A small binder must persuade a protein surface to trade water for a partner, covering greasy side chains without stranding charges or backbone hydrogen-bonding groups. Here the surface belongs to a uroporphyrinogen decarboxylase (URO-D) domain-containing protein from Eubacteriales, and the partner is a 66-residue minibinder. All structures and outcomes below are computed predictions, untested by experiment.

Target: MFDTLFASGTIMSKDMWIEMESDAIKALADVCHERGVLVMIHNCGEKPYFDAQIEATNPIAFSFLHPPADCADFAECKEKYGKTLGLIGCVPPPMVVTSTDEAWVEECKRQIDIFGKDSGYMLATGCEYPSGSDFRKAELMVEVAKTYTPYKEA

Starting binder: RPFDPATGNFVAIVEDERTGTLSAYAWKPRRSPLAGIALTLPVRTEEERRRAQRIADDMRDFALSN

This is the structural model for those sequences.
Amino acid sequence: MFDTLFASGTIMSKDMWIEMESDAIKALADVCHERGVLVMIHNCGEKPYFDAQIEATNPIAFSFLHPPADCADFAECKEKYGKTLGLIGCVPPPMVVTSTDEAWVEECKRQIDIFGKDSGYMLATGCEYPSGSDFRKAELMVEVAKTYTPYKEA
Amino acid sequence: RPFDPATGNFVAIVEDERTGTLSAYAWKPRRSPLAGIALTLPVRTEEERRRAQRIADDMRDFALSN
């Protein structure tokens, strides 16, 4: 999994990222593809450049926290990218610490409501789970993933 | 499809001692509209590692069940 935080609209322009980093990441991804190794991208920055990173790396999945630079919200992201790309995320890690168990479960369900149609989604925090935090929220997330199936007939 | 392992189900559990993390990925597209769950848990103590491992094992069992 390649971590590409700098390909984010709040850090540098898309043209600058293409100029500075995309050739190097493409070279690594090309080696993976040649050897039959699957490529995944992680970018938990704001306004990630999905289009440029997908072009450079041809990944099977994208792990993220915020809507892409070219999408207004997560629903648009699922519509635009979810047919051909696995989407992994986007539960905010701070909610591990700040939320009640009920609010946490509702956020996990909300993420599934947005991304879960037609498969291609892995429920996850949009970045690393907070260090030193109790794992109860992680346990609850697993239980939601196992039991909440709003699209079962689809 | 984004994840296309040989059976359509897949599990990965990775410990990274350099970063002090345990990562677990479980994907089960054929049995559920929700394809899976992923977690990366920072583990600082042996007690946390054992709890994180139990969470990962539960995810694996889910992915491999019918």

Every swap is made in the binder, and each candidate is compared with the best design so far.

## Two loop positions

Binder Arg1 has no steady target contact, and Leu34 only grazes target Ala145. What does R1F + L34H do to the predicted strength of the complex? It strengthens it, and both swaps carry forward. Phe1 settles against target Thr84, Leu85 and Gly86, and His34 against Gly116 and Ser119. Two loose positions find partners, though neither can be credited alone.

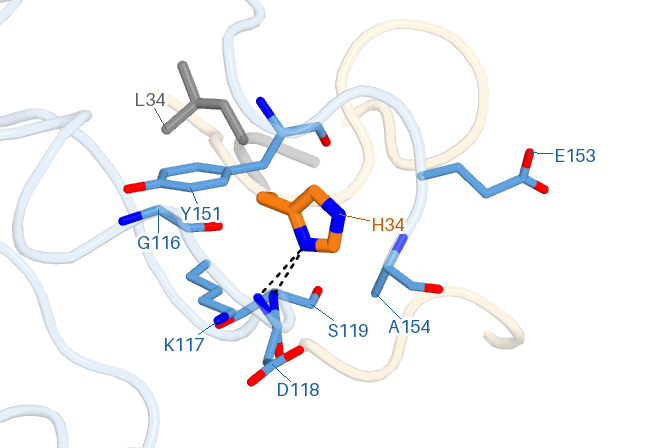
L34H near target Gly116 and Ser119, with the old side chain gray, the new one orange and target residues blue. Dashes in these pictures mark polar contacts in a single prediction; some don't hold up in repeat predictions, and the text doesn't count them.

## A ring in the third strand

Binder Ile37 rests on Met141, Val142 and Ala145 in a target helix. Is the I37Y variant predicted to bind worse? Yes, worse. Tyr37 reaches target Leu123 but loses Met141, suggesting that a long ring fits this nonpolar patch less well than a compact, branched side chain.

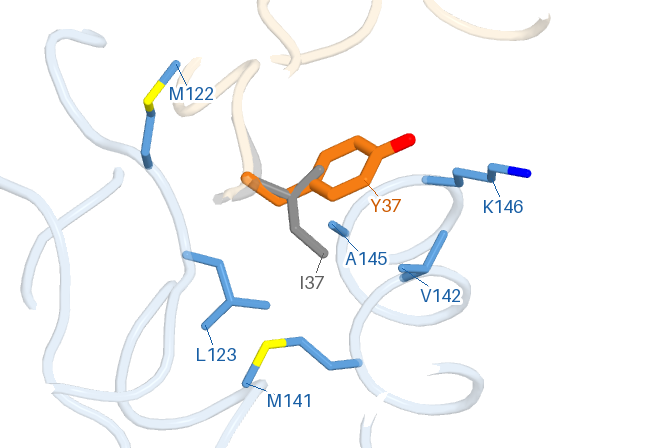
I37Y among target Leu123, Met141, Val142 and Ala145.

## An early proline

Binder Pro5 lies against target Ser119. Does P5I make a better predicted binder? No, it is no different. Ile5 has no steady contact, and binder Phe3 loses its backbone hydrogen bond to that serine, so these loop contacts seem dispensable.

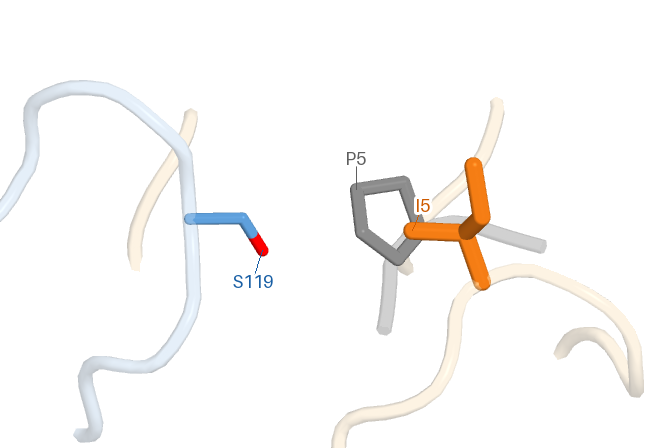
P5I beside target Ser119.

## Reversing a loop charge

Binder Arg31 brushes target Lys146 and Thr149. If we make R31E, do we lose predicted affinity? No, it is kept. Glu31 forms no lasting contact despite the nearby lysine, so it probably faces water.

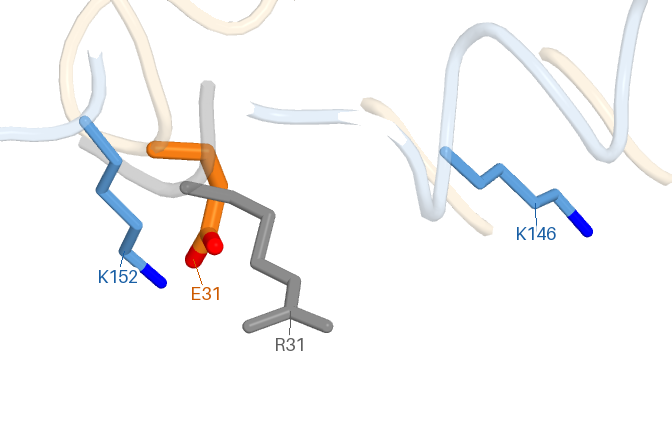
R31E near target Lys146 and Lys152.

## Two aromatic swaps

Binder Ile37 covers target Met141, Val142 and Ala145, while helix residue Arg51 touches target Phe135 and forms salt bridges with Asp134 and Glu139. Is I37Y + R51F predicted to outperform the best design so far? No, it is on par. Tyr37 again trades target Met141 for Leu123, also reaching Lys146. Phe51 meets target Phe135, Ala138 and Glu139, and binder Arg54 now pairs with that glutamate. Since I37Y alone hurts, R51F appears to compensate. Neither is kept.

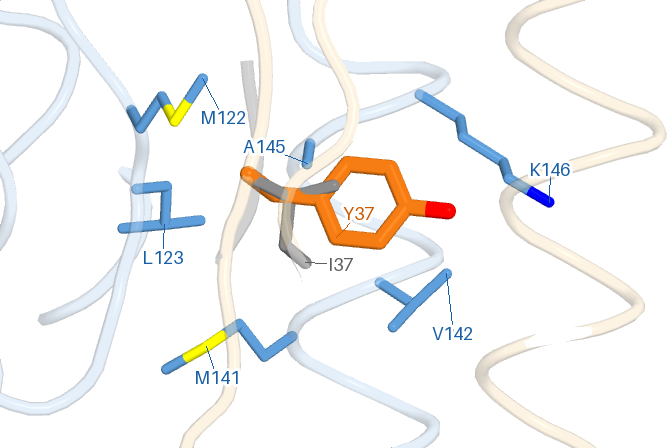
I37Y with target Leu123, Val142, Ala145 and Lys146.

## Arginine to lysine

Binder loop residue Arg44 makes a salt bridge with target Glu128 and a hydrogen bond to Ser131. What does R44K do to the modelled strength of the complex? Nothing notable. Lys44 merely skims the serine, so those polar links may be worth little more than bonds to water.

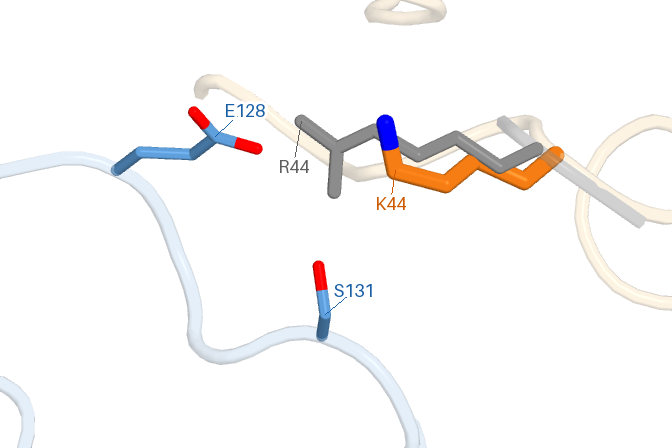
R44K near target Glu128 and Ser131.

## A strand glycine

Binder Gly36 pairs, backbone to backbone, with Leu123 in a target strand. Is the G36S variant expected to bind worse? No, better, and the swap is kept. Ser36 preserves the pairing and adds contact with target Met122. The binder shifts, bringing its His34 into a hydrogen bond with the backbone of target Ala145, while its Phe3 loses several contacts. Serine suits strands better than flexible glycine does, which may help alongside the new packing.

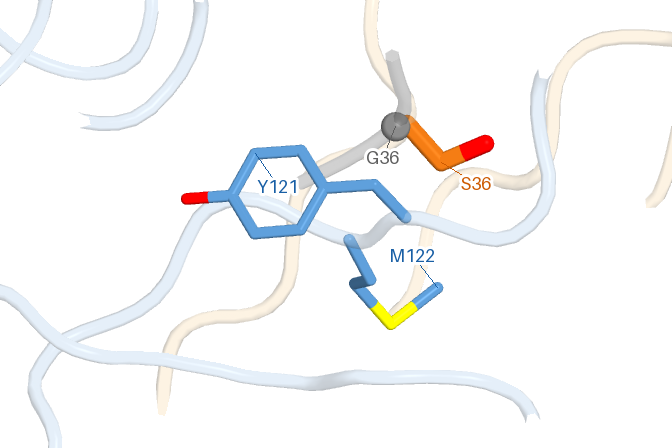
G36S beside target Tyr121 and Met122.

## A hydroxyl at the terminus

Binder Phe1 sits on target Gly86. Does F1Y improve predicted binding? No, it makes a worse binder. Tyr1 lies on target Gly120 instead. The added hydroxyl may be awkward to bury at the old spot, though the contacts do not settle the cause.

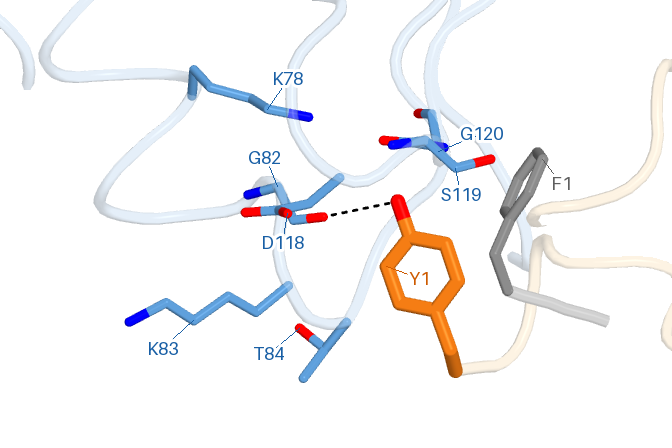
F1Y near target Thr84, Ser119 and Gly120, with the old binder laid onto the new pose.

## A larger strand residue

Binder Leu39, in the third strand, contacts target Ala138. If we make L39Y, do we lose predicted affinity? Yes, it falls steeply. Tyr39 meets target Val142 instead. The space over the little alanine probably accommodates leucine but not a rigid ring.

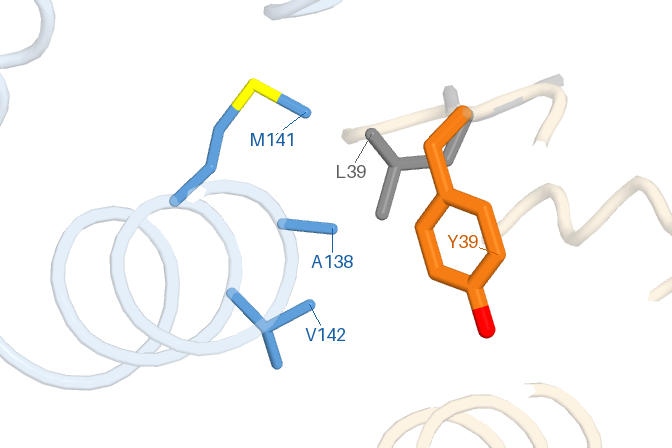
L39Y against target Ala138, Met141 and Val142.

## Trimming an isoleucine

Binder Ile37 still spans target Met141, Val142 and Ala145. Does the I37V variant outperform the best design so far in predicted binding? No, the two are level. Val37 exchanges target Val142 for Leu123 and, unlike tyrosine, retains Met141. Either branched side chain seems to fit.

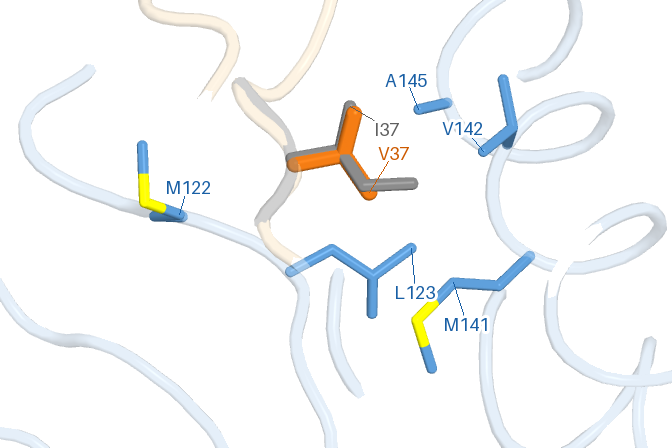
I37V among target Leu123, Met141, Val142 and Ala145.

## Charge in the second strand

Binder Tyr25 leans on target Met122. What does Y25R do to the computed strength of the complex? It weakens it. Arg25 finds no steady partner, and binder Trp27 also leaves the methionine. A flexible, charged side chain is probably a poor cover for this greasy residue.

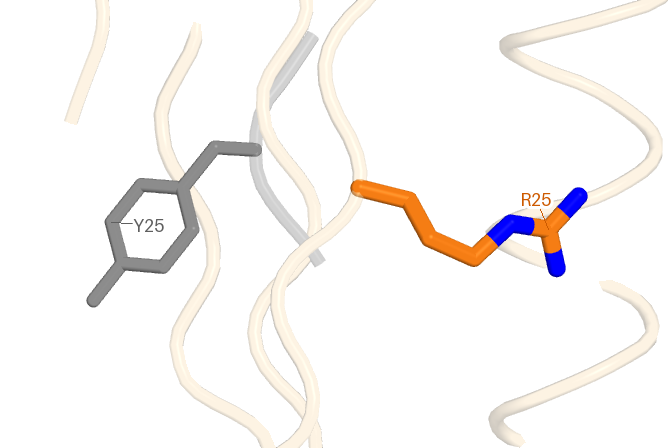
Y25R, with the old binder laid onto the new pose and no target residue close enough to draw.

## Two conservative swaps

Binder loop residue Lys28 has no steady target contact, while helix residue Glu48 touches target Phe135. Is K28R + E48D predicted to bind worse? No, about equally. Arg28 stays free and Asp48 still reaches the ring, so both charges and the contact survive.

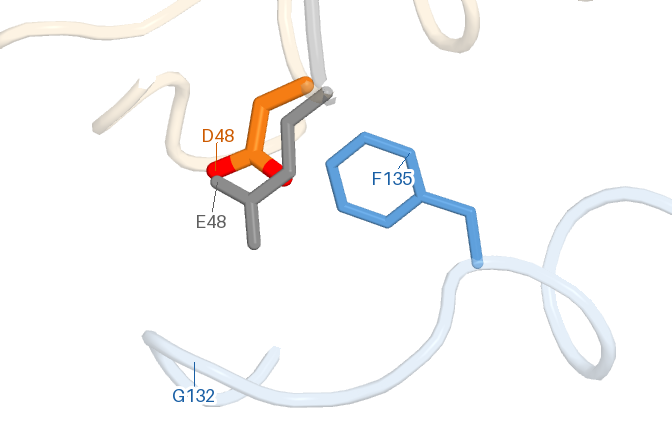
E48D near target Gly132 and Phe135.

## Exchanging polar and nonpolar

Binder His34 hydrogen-bonds to the backbone of target Ala145 and Lys146 and touches Thr149, while binder Leu39 covers target Ala138. Does H34I + L39D make a better predicted binder? No, a far worse one, with no reliable placement on the target. Isoleucine cannot make histidine's side-chain hydrogen bonds, and aspartate would put charge into a nonpolar contact. Either could be responsible.

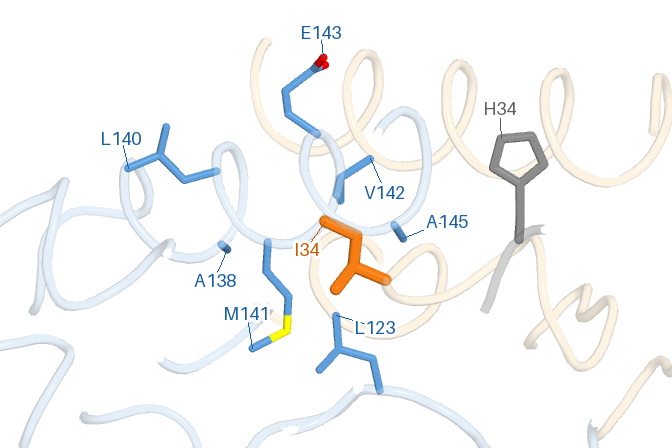
H34I, with the variant laid onto the earlier design's pose and target Ala138, Val142 and Ala145 among the residues drawn.

## A hydroxyl in the opening loop

Binder Phe3 rests on target Leu38 and Ile60. If we make F3Y, do we lose expected affinity? No, it holds. Tyr3 has no steady contact, suggesting that this ring's packing contributes little.

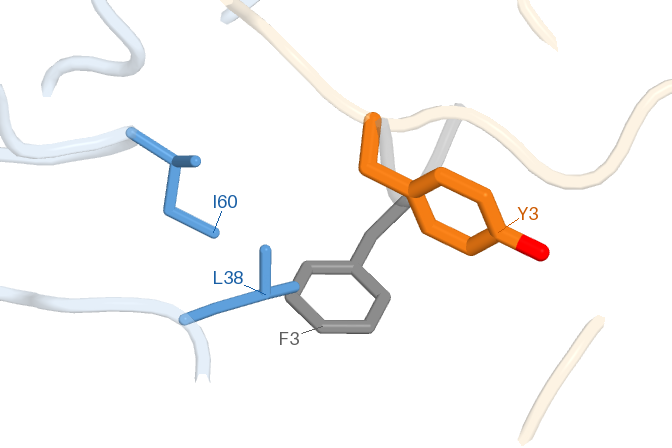
F3Y near target Leu38 and Ile60.

## Either side of the third strand

Binder Pro33 contacts target Thr149 and Lys152, while binder Arg44 now only brushes target Ser131 and Gly132. Is P33Y + R44S predicted to outperform the best design so far? No, it falls far short. Tyr33 keeps only the threonine, Ser44 has no steady partner, and the binder shifts, breaking its His34 hydrogen bonds. Proline may have braced that loop, but the two swaps are not tested separately.

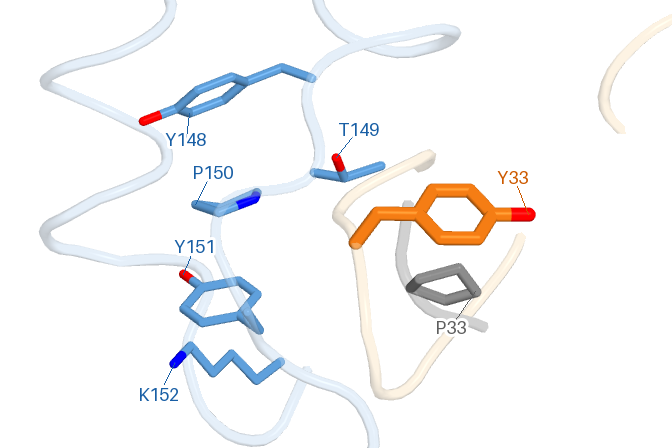
P33Y near target Thr149 and Lys152.

## Two shorter side chains

Binder Ile37 lies on target Met141, Val142 and Ala145, and binder Glu48 on target Phe135. What does I37V + E48D do to the predicted strength of the complex? Very little. Val37 contacts target Leu123, Met141 and Ala145, and Asp48 stays on Phe135. Both positions apparently can spare a carbon.

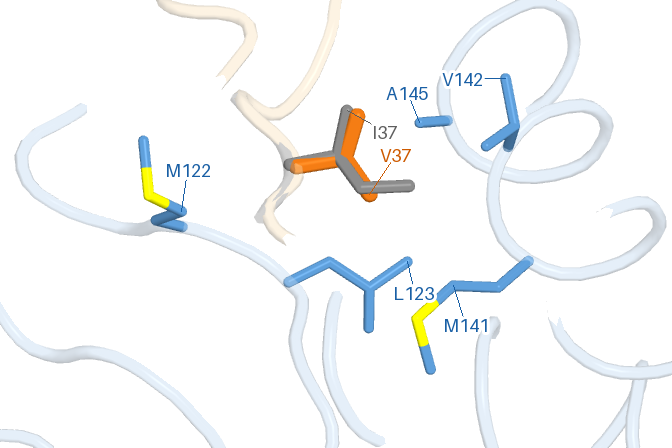
I37V with target Leu123, Met141 and Ala145.

## Methionine and threonine

Binder Trp27, in the second strand, touches target Met122, and binder Glu48 touches target Phe135. Is W27M + E48T expected to bind worse? No, about the same. Met27 hardly reaches the methionine, while Thr48 keeps the phenylalanine contact. Neither the large ring nor the negative charge seems essential.

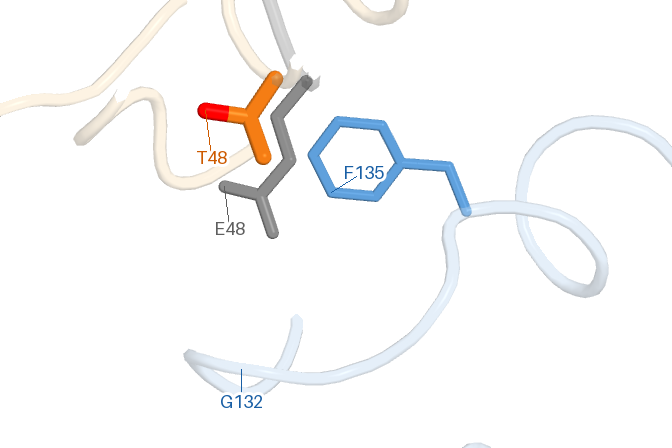
E48T beside target Gly132 and Phe135.

## Glycine in the loop

Binder His34 bonds to the backbone of target Ala145 and Lys146, and binder Ile37 covers target Met141, Val142 and Ala145. Does H34G + I37V make a better modelled binder? No, it is no different. Val37 packs as it did on its own, while the backbones of binder Pro29, Ser32 and Gly34 hydrogen-bond to target Lys152. The loop seems to find a substitute grip.

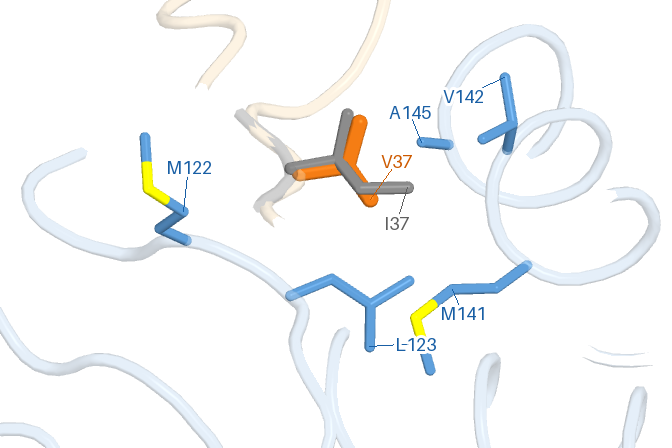
I37V beside target Leu123, Met141 and Ala145.

## Proline in a strand

Binder Leu41 nestles against target Tyr129 and Phe135. If we make L41P, do we lose predicted affinity? Yes, it drops sharply, and no dependable bound arrangement emerges. Proline shortens the nonpolar reach and removes a backbone NH, probably disturbing both the packing and the strand.

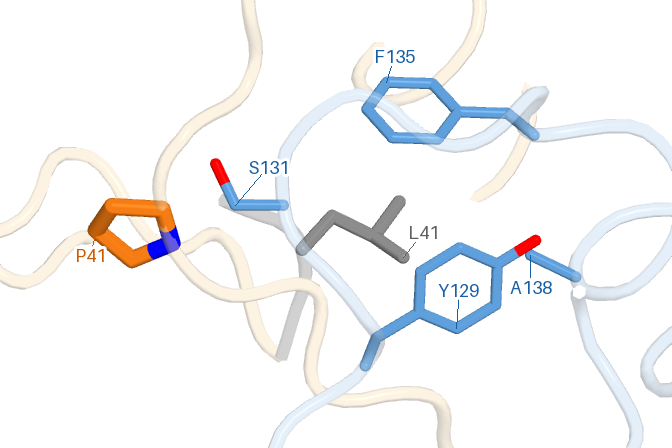
L41P near target Tyr129 and Phe135, with the variant laid onto the earlier design's pose.

## What the target wants

The best design overall carries R1F + L34H + G36S. It is predicted to bind far better than the start, with a confidently modelled interface.

Final binder: FPFDPATGNFVAIVEDERTGTLSAYAWKPRRSPHASIALTLPVRTEEERRRAQRIADDMRDFALSN

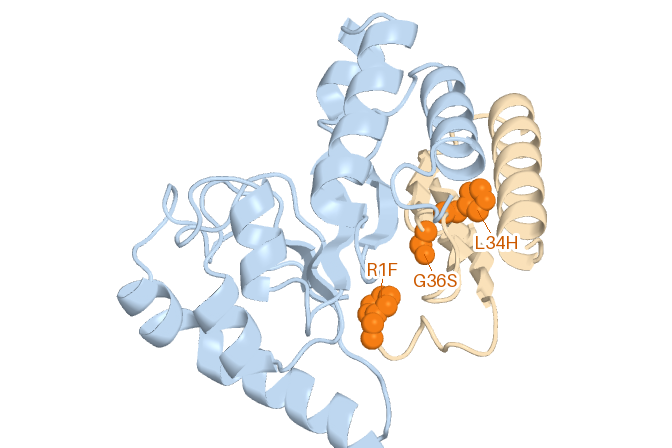
The final complex, with the target pale blue, the binder pale orange and side chains that differ from the start as orange spheres.

The predictions favor an intact third strand, with binder Ser36 and Ala38 pairing with the backbone of target Leu123. That strand's nonpolar side chains should match the space available: Ile or Val at 37 over target Met141 and Ala145, Leu39 over Ala138, and Leu41 against Tyr129 and Phe135. They also favor binder Tyr25 on target Met122 and Phe over Tyr at position 1.

The binder's helix covers target Phe135, Val142 and Lys146, though its position 48 accepts Glu, Asp or Thr. Binder positions 3, 5 and 31 tolerate the swaps tried, and His34 can give way to glycine. Keeping Pro33 is prudent, although its role is not isolated.

The predictions argue against tyrosine at binder position 39 or on its own at 37, arginine at 25 and proline at 41. Aspartate at 39 is suspect too, though it is seen only in combination.